Researcher: The target is an ABM domain-containing protein from Gammaproteobacteria: MSNNTLSIIAVLKAKTGQRDNLKSALQALIVPTRKEDGCLDYALFQLQETPDVFYVRESWKGQEALDAHIALPHFQAFVEQMDSLLAEPLQLIRLTAVEP

The starting binder is an antibody Fv, numbered sequentially along each chain: VH: EVQLVQSGAEVKKPGSSVKVSCKASGYTTNLVYISWVRQAPGQGLEWMGEIYTWDDTTYYAQKFQGRVTITADESTSTAYMELSSLRSEDTAVYYCARRPFYQLFLRYWGQGTLVTVSS VL: NFMLTQPHSVSESPGKTVTISCTRSSGSIDDQSVQWYQQRPGSAPTTVIYRNNKRASGVPDRFSGSIDSSSNSASLTISGLKTEDEADYYCQSYDASGHALVFGGGTKLTVL

This is the structural model for those sequences.
Amino acid sequence: MSNNTLSIIAVLKAKTGQRDNLKSALQALIVPTRKEDGCLDYALFQLQETPDVFYVRESWKGQEALDAHIALPHFQAFVEQMDSLLAEPLQLIRLTAVEP
Amino acid sequence: EVQLVQSGAEVKKPGSSVKVSCKASGYTTNLVYISWVRQAPGQGLEWMGEIYTWDDTTYYAQKFQGRVTITADESTSTAYMELSSLRSEDTAVYYCARRPFYQLFLRYWGQGTLVTVSS
Amino acid sequence: NFMLTQPHSVSESPGKTVTISCTRSSGSIDDQSVQWYQQRPGSAPTTVIYRNNKRASGVPDRFSGSIDSSSNSASLTISGLKTEDEADYYCQSYDASGHALVFGGGTKLTVL
Repeated sequence: MSNNTLSIIAVLKAKTGQRDNLKSALQALIVPTRKEDGCLDYALFQLQETPDVFYVRESWKGQEALDAHIALPHFQAFVEQMDSLLAEPLQLIRLTAVEP
Repeated sequence: EVQLVQSGAEVKKPGSSVKVSCKASGYTTNLVYISWVRQAPGQGLEWMGEIYTWDDTTYYAQKFQGRVTITADESTSTAYMELSSLRSEDTAVYYCARRPFYQLFLRYWGQGTLVTVSS
Repeated sequence: NFMLTQPHSVSESPGKTVTISCTRSSGSIDDQSVQWYQQRPGSAPTTVIYRNNKRASGVPDRFSGSIDSSSNSASLTISGLKTEDEADYYCQSYDASGHALVFGGGTKLTVL
């Protein structure tokens, strides 16, 4: 059917001492992001063995939906914090769904 | 710190093509857009298009659709803009500029490349 | 899909305040952030204001940006005007529906 679905994992690593602040900033994105019409999946995970690292599992109706998400006030508010929270630039991992 | 260095000035005849390069040095993430913006003599800034270097997705301003091709070579950290079927009206300074995918403005600019189209 | 309209030129004396407007033709100015660039002759543009009202690194406090929803416009205000502020100024916004950066036509600031 449609191959427009964009599936990604965002990887975010906190600066030393910023783990809890990064967690809180990412938590604040969850509810507003899930309300976006173009959002199909949005879930936050903290890695057990490296708890300064967080994964966000995301699915979007397409690149246009991700573009719209990036431009919204709740995401741009997080962008303002990135330099103070992140140890390195965030990573995005693009995924292909493997169907049964 | 990111620096963008563009290829040198070019003089072209009408009907030909030009390919301008833009090499990034410093920080090397591929989660960026490289935009191309031109400026004709005495005129304003005109966005031509951009490439997302993560997956090579391109977007073009409607005015340039069909004449411009933007590409990137991740191994050399270099983006290219090729404009075909040149006319005298294409005489301009061509800038490359870089933004992280989450920033909606052009943070880093190249020095500009003058392309002169004359018969 | 929309245009940004700026006055062609503005002028003011040193020490005074100047305001450069940027009016959006369709849709709301509040939909996307507005950026401002300064371009001196012979040089590439540089960012002075991003996200409506944030100063870029190294930009003096006398530069400020604002949004006026009622007139569907953004403004760049430069107080304590200096001769070094003489330049072209461009506003810019983002068209999410068409995935394009949109520039205003530019304003030449003359400091008399």

How does it sit?

Modeller: Every structure and binding outcome here is computed, not measured. Heavy-chain CDR-H1 and CDR-H2 lie against the target strand running from Gln91 to Arg94. CDR-H3 reaches from the target's Leu90 and Leu92 to helical residues including Ile70, Phe75 and Val79. The light chain meets the helices at Asp67 and Glu80.

Researcher: Light-chain Ser97 grazes target Glu64. Does the S97Y mutant bind less well than the starting design?

Modeller: No, it is predicted to bind about as well. The tyrosine finds no lasting contact, so the start remains our baseline.

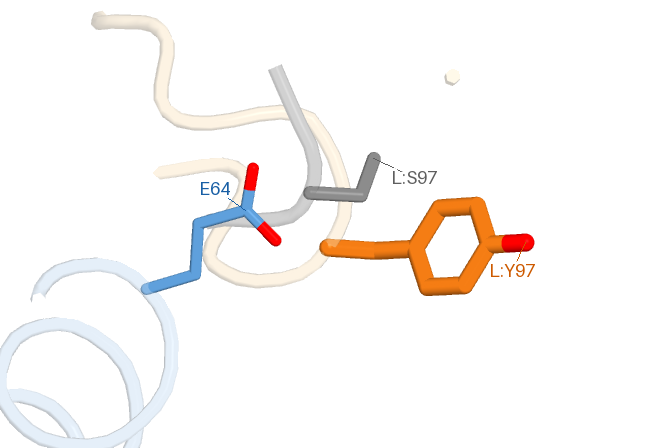
Light-chain S97Y beside target Glu64, with the old side chain gray, the new one orange and target residues blue. Each close-up shows one of several predicted models, with close polar atoms joined by dashes; the text follows the consensus of the predictions, so the two can differ.

Researcher: Light-chain His99 hydrogen-bonds to target Asp67. Is binding up, down or flat after H99F?

Modeller: Up, by prediction, and this becomes the baseline. Phenylalanine lies against target Glu64, Asp67 and Ala68, while heavy-chain Thr57 and Tyr59 gain contacts with target Gln63 and Asp67, respectively. Covering more of the helix seems to outweigh the hydrogen bond.

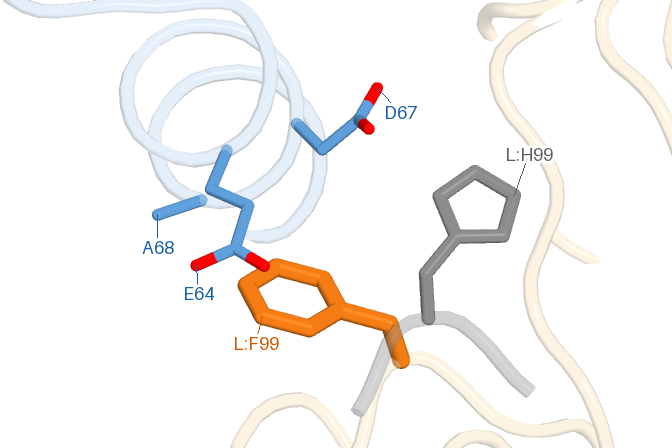
Light-chain H99F with target Glu64, Asp67 and Ala68.

Researcher: Light-chain Gln32 hydrogen-bonds to the backbone of target Ala71. Should I expect Q32L to boost binding?

Modeller: No, expect a decline. Leucine still touches Ala71, but its side chain cannot hydrogen-bond, which probably accounts for the loss.

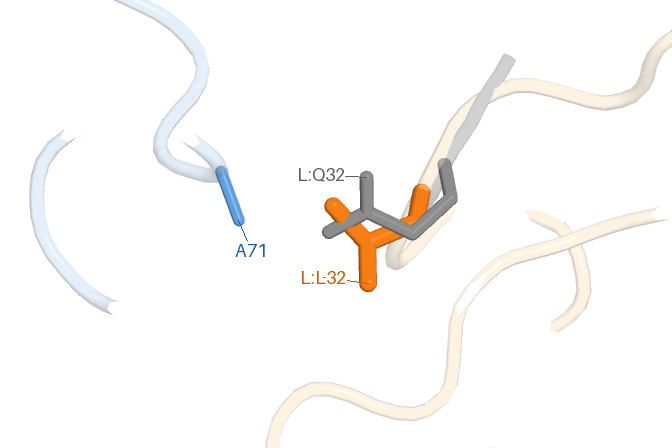
Light-chain Q32L next to target Ala71.

Researcher: Heavy-chain Tyr52 rests on target Gln63. Does Y52F lose or gain affinity?

Modeller: It gains predicted affinity and joins the baseline. Phenylalanine rests on Gln63 too, so the contacts don't explain the gain. Perhaps the hydroxyl is costly to bury without a partner.

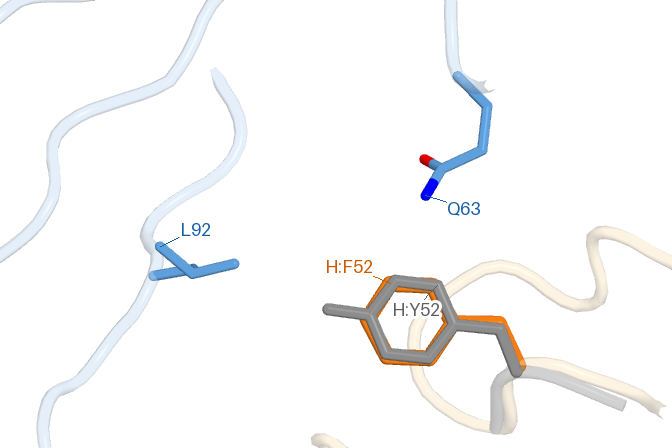
Heavy-chain Y52F with target Gln63 and Leu92.

Researcher: Heavy-chain Tyr102 nestles against target Phe75, Val79 and Met82, with a backbone hydrogen bond to Gln76. Does Y102H bind less well than the baseline?

Modeller: Yes, less well in the model. Histidine keeps the backbone bond and the Met82 contact but loses Phe75 and Val79. A smaller, more polar ring likely covers this hydrophobic patch poorly.

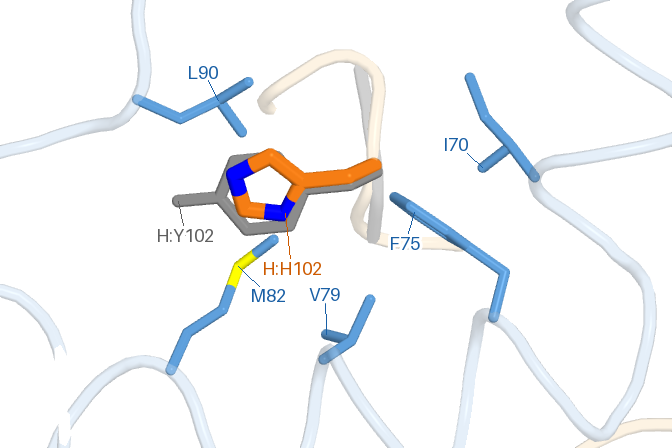
Heavy-chain Y102H among target Ile70, Phe75, Val79, Met82 and Leu90.

Researcher: Light-chain Lys54 forms a salt bridge with target Glu80. Up, down or flat after K54N?

Modeller: Predicted binding is flat, so lysine stays. Asparagine has no stable contact with the target, suggesting that the bridge contributes little.

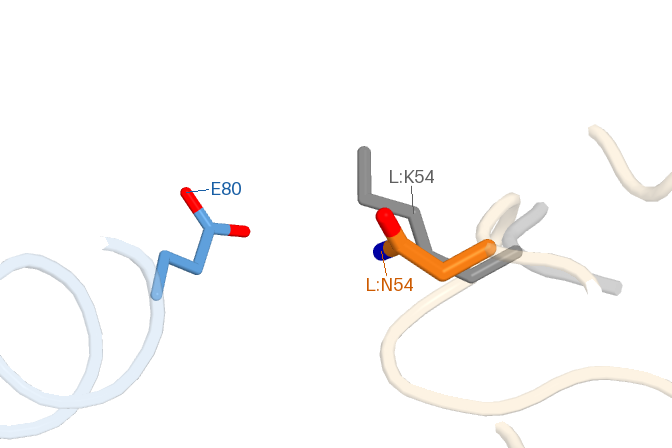
Light-chain K54N near target Glu80.

Researcher: Heavy-chain Phe52 sits against target Gln63. Should I expect F52E to boost binding?

Modeller: No, expect a steep decline. Glutamate touches and hydrogen-bonds to Gln63, but brings its negative charge close to target Asp67. Heavy-chain Asp55 gains contact with Gln63, while heavy-chain Leu104 loses target Ala71. Charge repulsion probably overwhelms the added hydrogen bond.

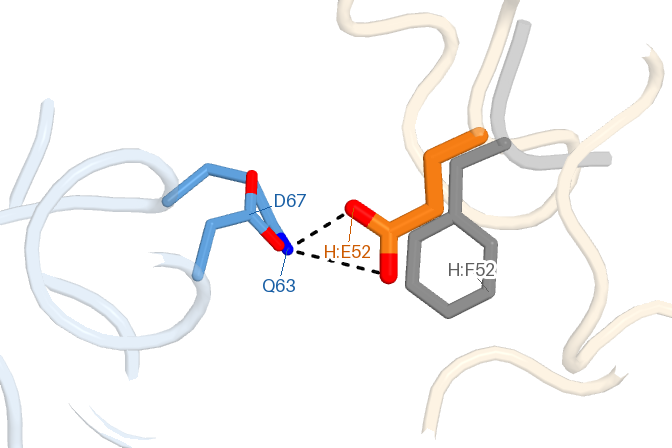
Heavy-chain F52E with target Gln63 and Asp67.

Researcher: Heavy-chain Phe101 presses against target Ile70, Leu90 and Leu92. Does F101V lose or gain affinity?

Modeller: It loses a great deal of predicted affinity. Valine only brushes Ile70 and Leu92. Although hydrophobic, it seems too short to fill the space between helix and strand.

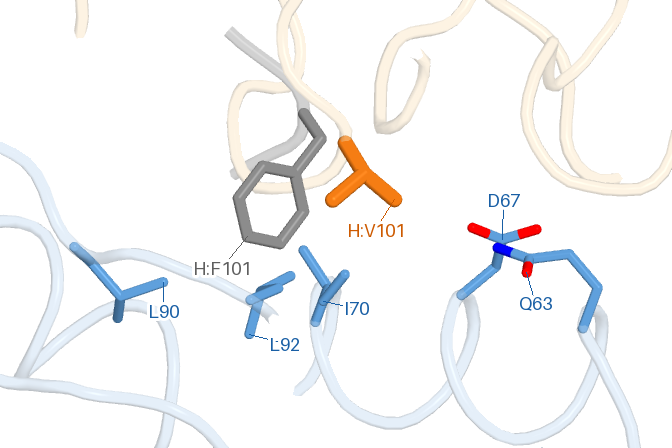
Heavy-chain F101V among target Gln63, Asp67, Ile70, Leu90 and Leu92.

Researcher: In the current baseline, heavy-chain Asp55 only skims target Gln63 and Arg94. Does D55N bind less well?

Modeller: No, it is predicted to bind better, and the substitution is carried forward. Asparagine hydrogen-bonds to Gln63, and heavy-chain Tyr33 gains contact with target Asp67. A neutral amide, able to donate as well as accept hydrogen bonds, may suit this acidic helix better.

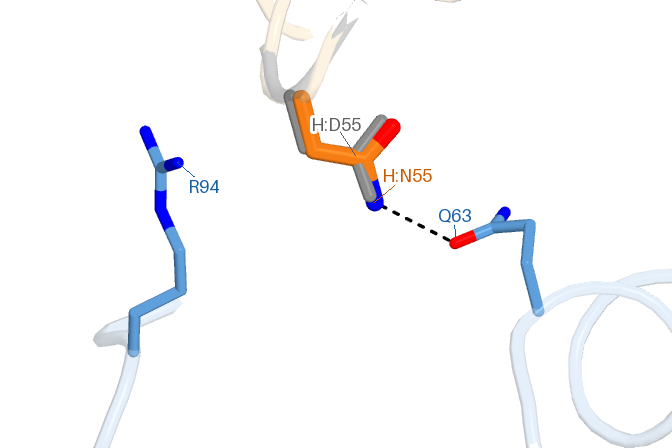
Heavy-chain D55N with target Gln63 and Arg94.

Researcher: Light-chain Phe99 covers target Glu64, Asp67 and Ala68. Up, down or flat after F99H?

Modeller: Down, in the prediction. Histidine touches and hydrogen-bonds to Asp67 alone, and heavy-chain Tyr33 loses its packing there. Heavy-chain Leu31 gains target Leu90 and heavy-chain Trp54 bonds to the backbone of target Leu92, but these apparently cannot replace phenylalanine's broader coverage.

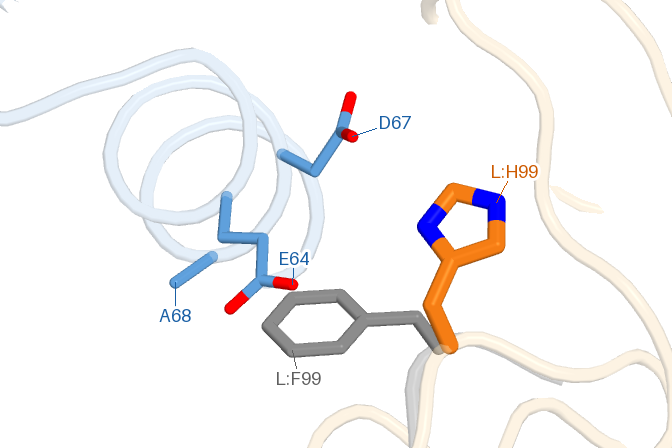
Light-chain F99H beside target Glu64, Asp67 and Ala68.

Researcher: K54D reverses the charge of light-chain Lys54, the partner of target Glu80. Should I expect a boost?

Modeller: No, expect essentially no change, and the baseline stands. Aspartate holds no steady contact. It may simply point into solvent, where water would screen any repulsion.

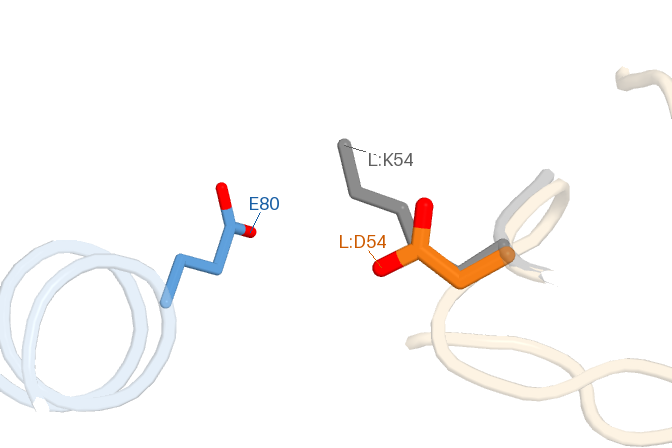
Light-chain K54D near target Glu80.

Researcher: Heavy-chain Trp54 spans target Leu6, Ile8, Leu92 and Arg94, with a backbone hydrogen bond to Arg94. Does W54D lose or gain affinity?

Modeller: It loses modelled affinity. Aspartate contacts Arg94 and forms a salt bridge with it, but gives up the rest. An ion pair seems a poor trade for a broad ring across hydrophobic strands.

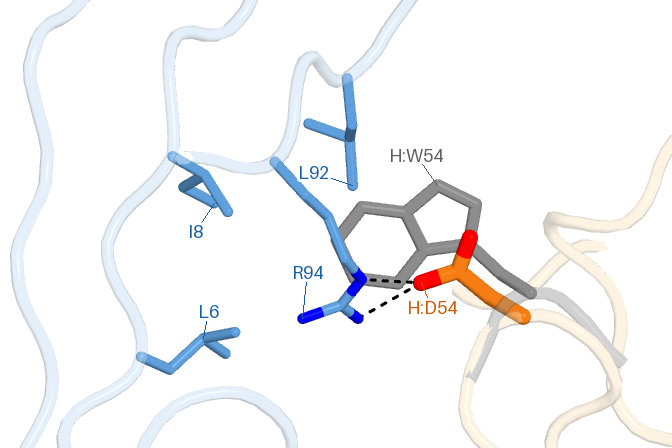
Heavy-chain W54D with target Leu6, Ile8, Leu92 and Arg94.

Researcher: Light-chain Tyr94 leans on target Ala71. Does Y94R bind less well than the baseline?

Modeller: Yes, far less well, by prediction. Arginine finds no steady partner. Light-chain Gln32 loses its bond to target Ala71, light-chain Phe99 leaves target Ala68, and heavy-chain Tyr33 stops packing against target Asp67. Light-chain Arg51 does gain target Gln76 and a salt bridge with Glu80, but the tyrosine may be needed to seat the surrounding loops.

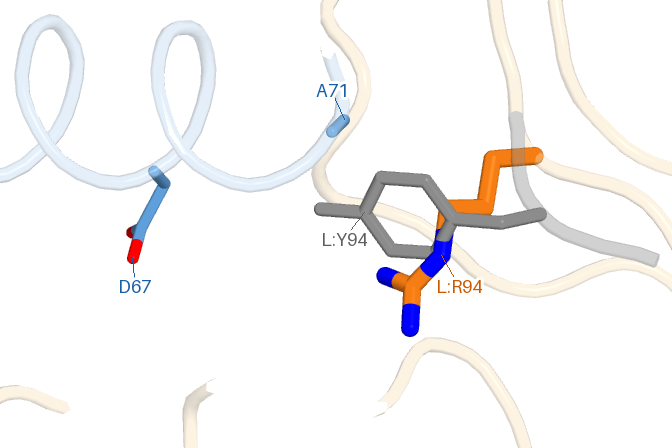
Light-chain Y94R with target Asp67 and Ala71.

Researcher: Heavy-chain Leu31 lies along target Gln91 and Leu92. Up, down or flat after L31P?

Modeller: Computed binding is down. Proline keeps only Leu92, and heavy-chain Trp54 and Tyr102 lose target Leu6 and Leu90, respectively. Heavy-chain Asn30 gains hydrogen bonds to the target backbone at Leu90 and Leu92, and heavy-chain Glu74 pairs with target Arg94. Proline may reshape the loop, exchanging hydrophobic packing for less useful polar contacts.

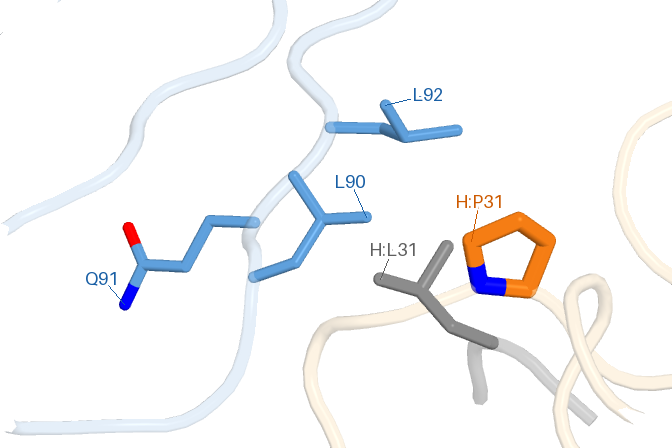
Heavy-chain L31P beside target Leu90, Gln91 and Leu92.

Researcher: Light-chain Lys54 pairs with target Glu80. Should I expect K54R to boost binding?

Modeller: No, expect about the same, so lysine remains. Arginine keeps the salt bridge, and light-chain Arg51 also pairs with Glu80. Removing, reversing or keeping this charge all appear to matter little.

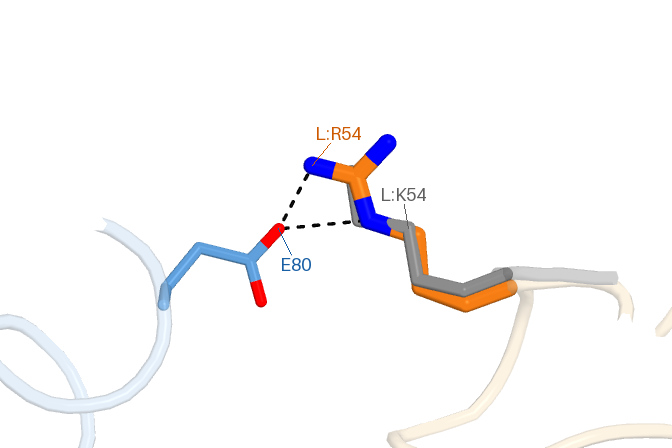
Light-chain K54R near target Glu80.

Researcher: Heavy-chain Tyr59 contacts target Glu64 and Asp67, hydrogen-bonding to the latter. Does Y59F lose or gain affinity?

Modeller: It loses predicted affinity. Phenylalanine touches Gln63, Glu64 and Asp67 but cannot make the hydrogen bond. Unlike the hydroxyl at heavy-chain position 52, this one has a target partner, which probably explains why the same substitution fares differently.

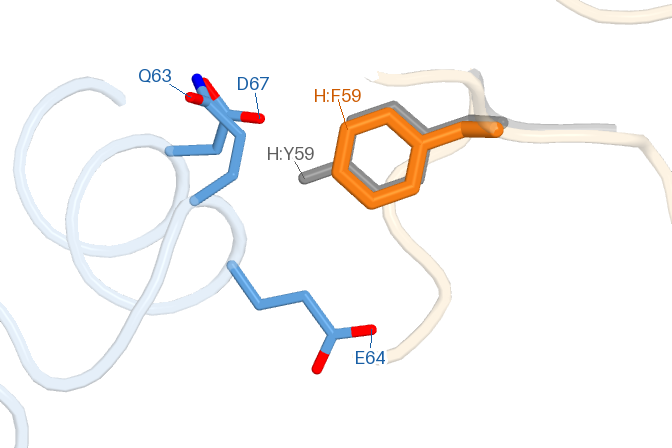
Heavy-chain Y59F with target Gln63, Glu64 and Asp67.

Researcher: Which design comes out best overall?

Modeller: The one combining light-chain H99F with heavy-chain Y52F and D55N. It is predicted to bind far better than the start, with a confidently modelled interface: VH: EVQLVQSGAEVKKPGSSVKVSCKASGYTTNLVYISWVRQAPGQGLEWMGEIFTWNDTTYYAQKFQGRVTITADESTSTAYMELSSLRSEDTAVYYCARRPFYQLFLRYWGQGTLVTVSS VL: NFMLTQPHSVSESPGKTVTISCTRSSGSIDDQSVQWYQQRPGSAPTTVIYRNNKRASGVPDRFSGSIDSSSNSASLTISGLKTEDEADYYCQSYDASGFALVFGGGTKLTVL

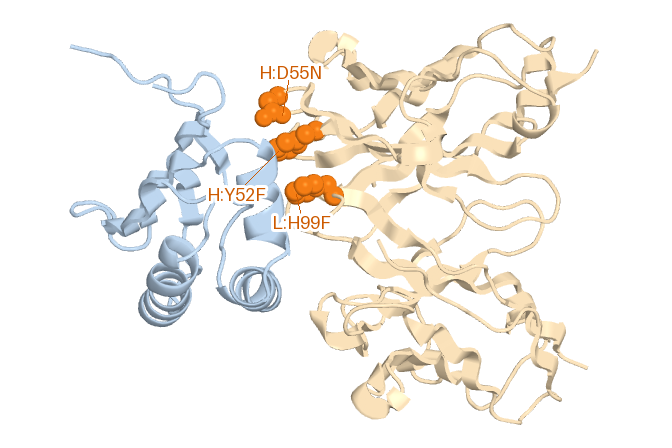
The final complex, with the target pale blue, the binder pale orange and side chains that differ from the start as orange spheres.

Researcher: What does this target want from a binder?

Modeller: The predictions favor large aromatics on its hydrophobic surfaces: heavy-chain Trp54 across the strands, Phe101 between helix and strand, and Tyr102 against target Phe75 and Val79. Heavy-chain Leu31 suits the strand at target Gln91 and Leu92, and light-chain Tyr94 suits target Ala71.

Along the target helix from Gln63 to Ala71, they favor phenylalanine at heavy-chain 52 and light-chain 99, alongside neutral hydrogen-bonding groups: heavy-chain Asn55 and Tyr59, and light-chain Gln32.

They disfavor acidic side chains near target Gln63 and Asp67, smaller replacements for the aromatic anchors, arginine at light-chain 94 and proline at heavy-chain 31. Charge pairing at light-chain 54 and extra bulk at light-chain 97 make little predicted difference.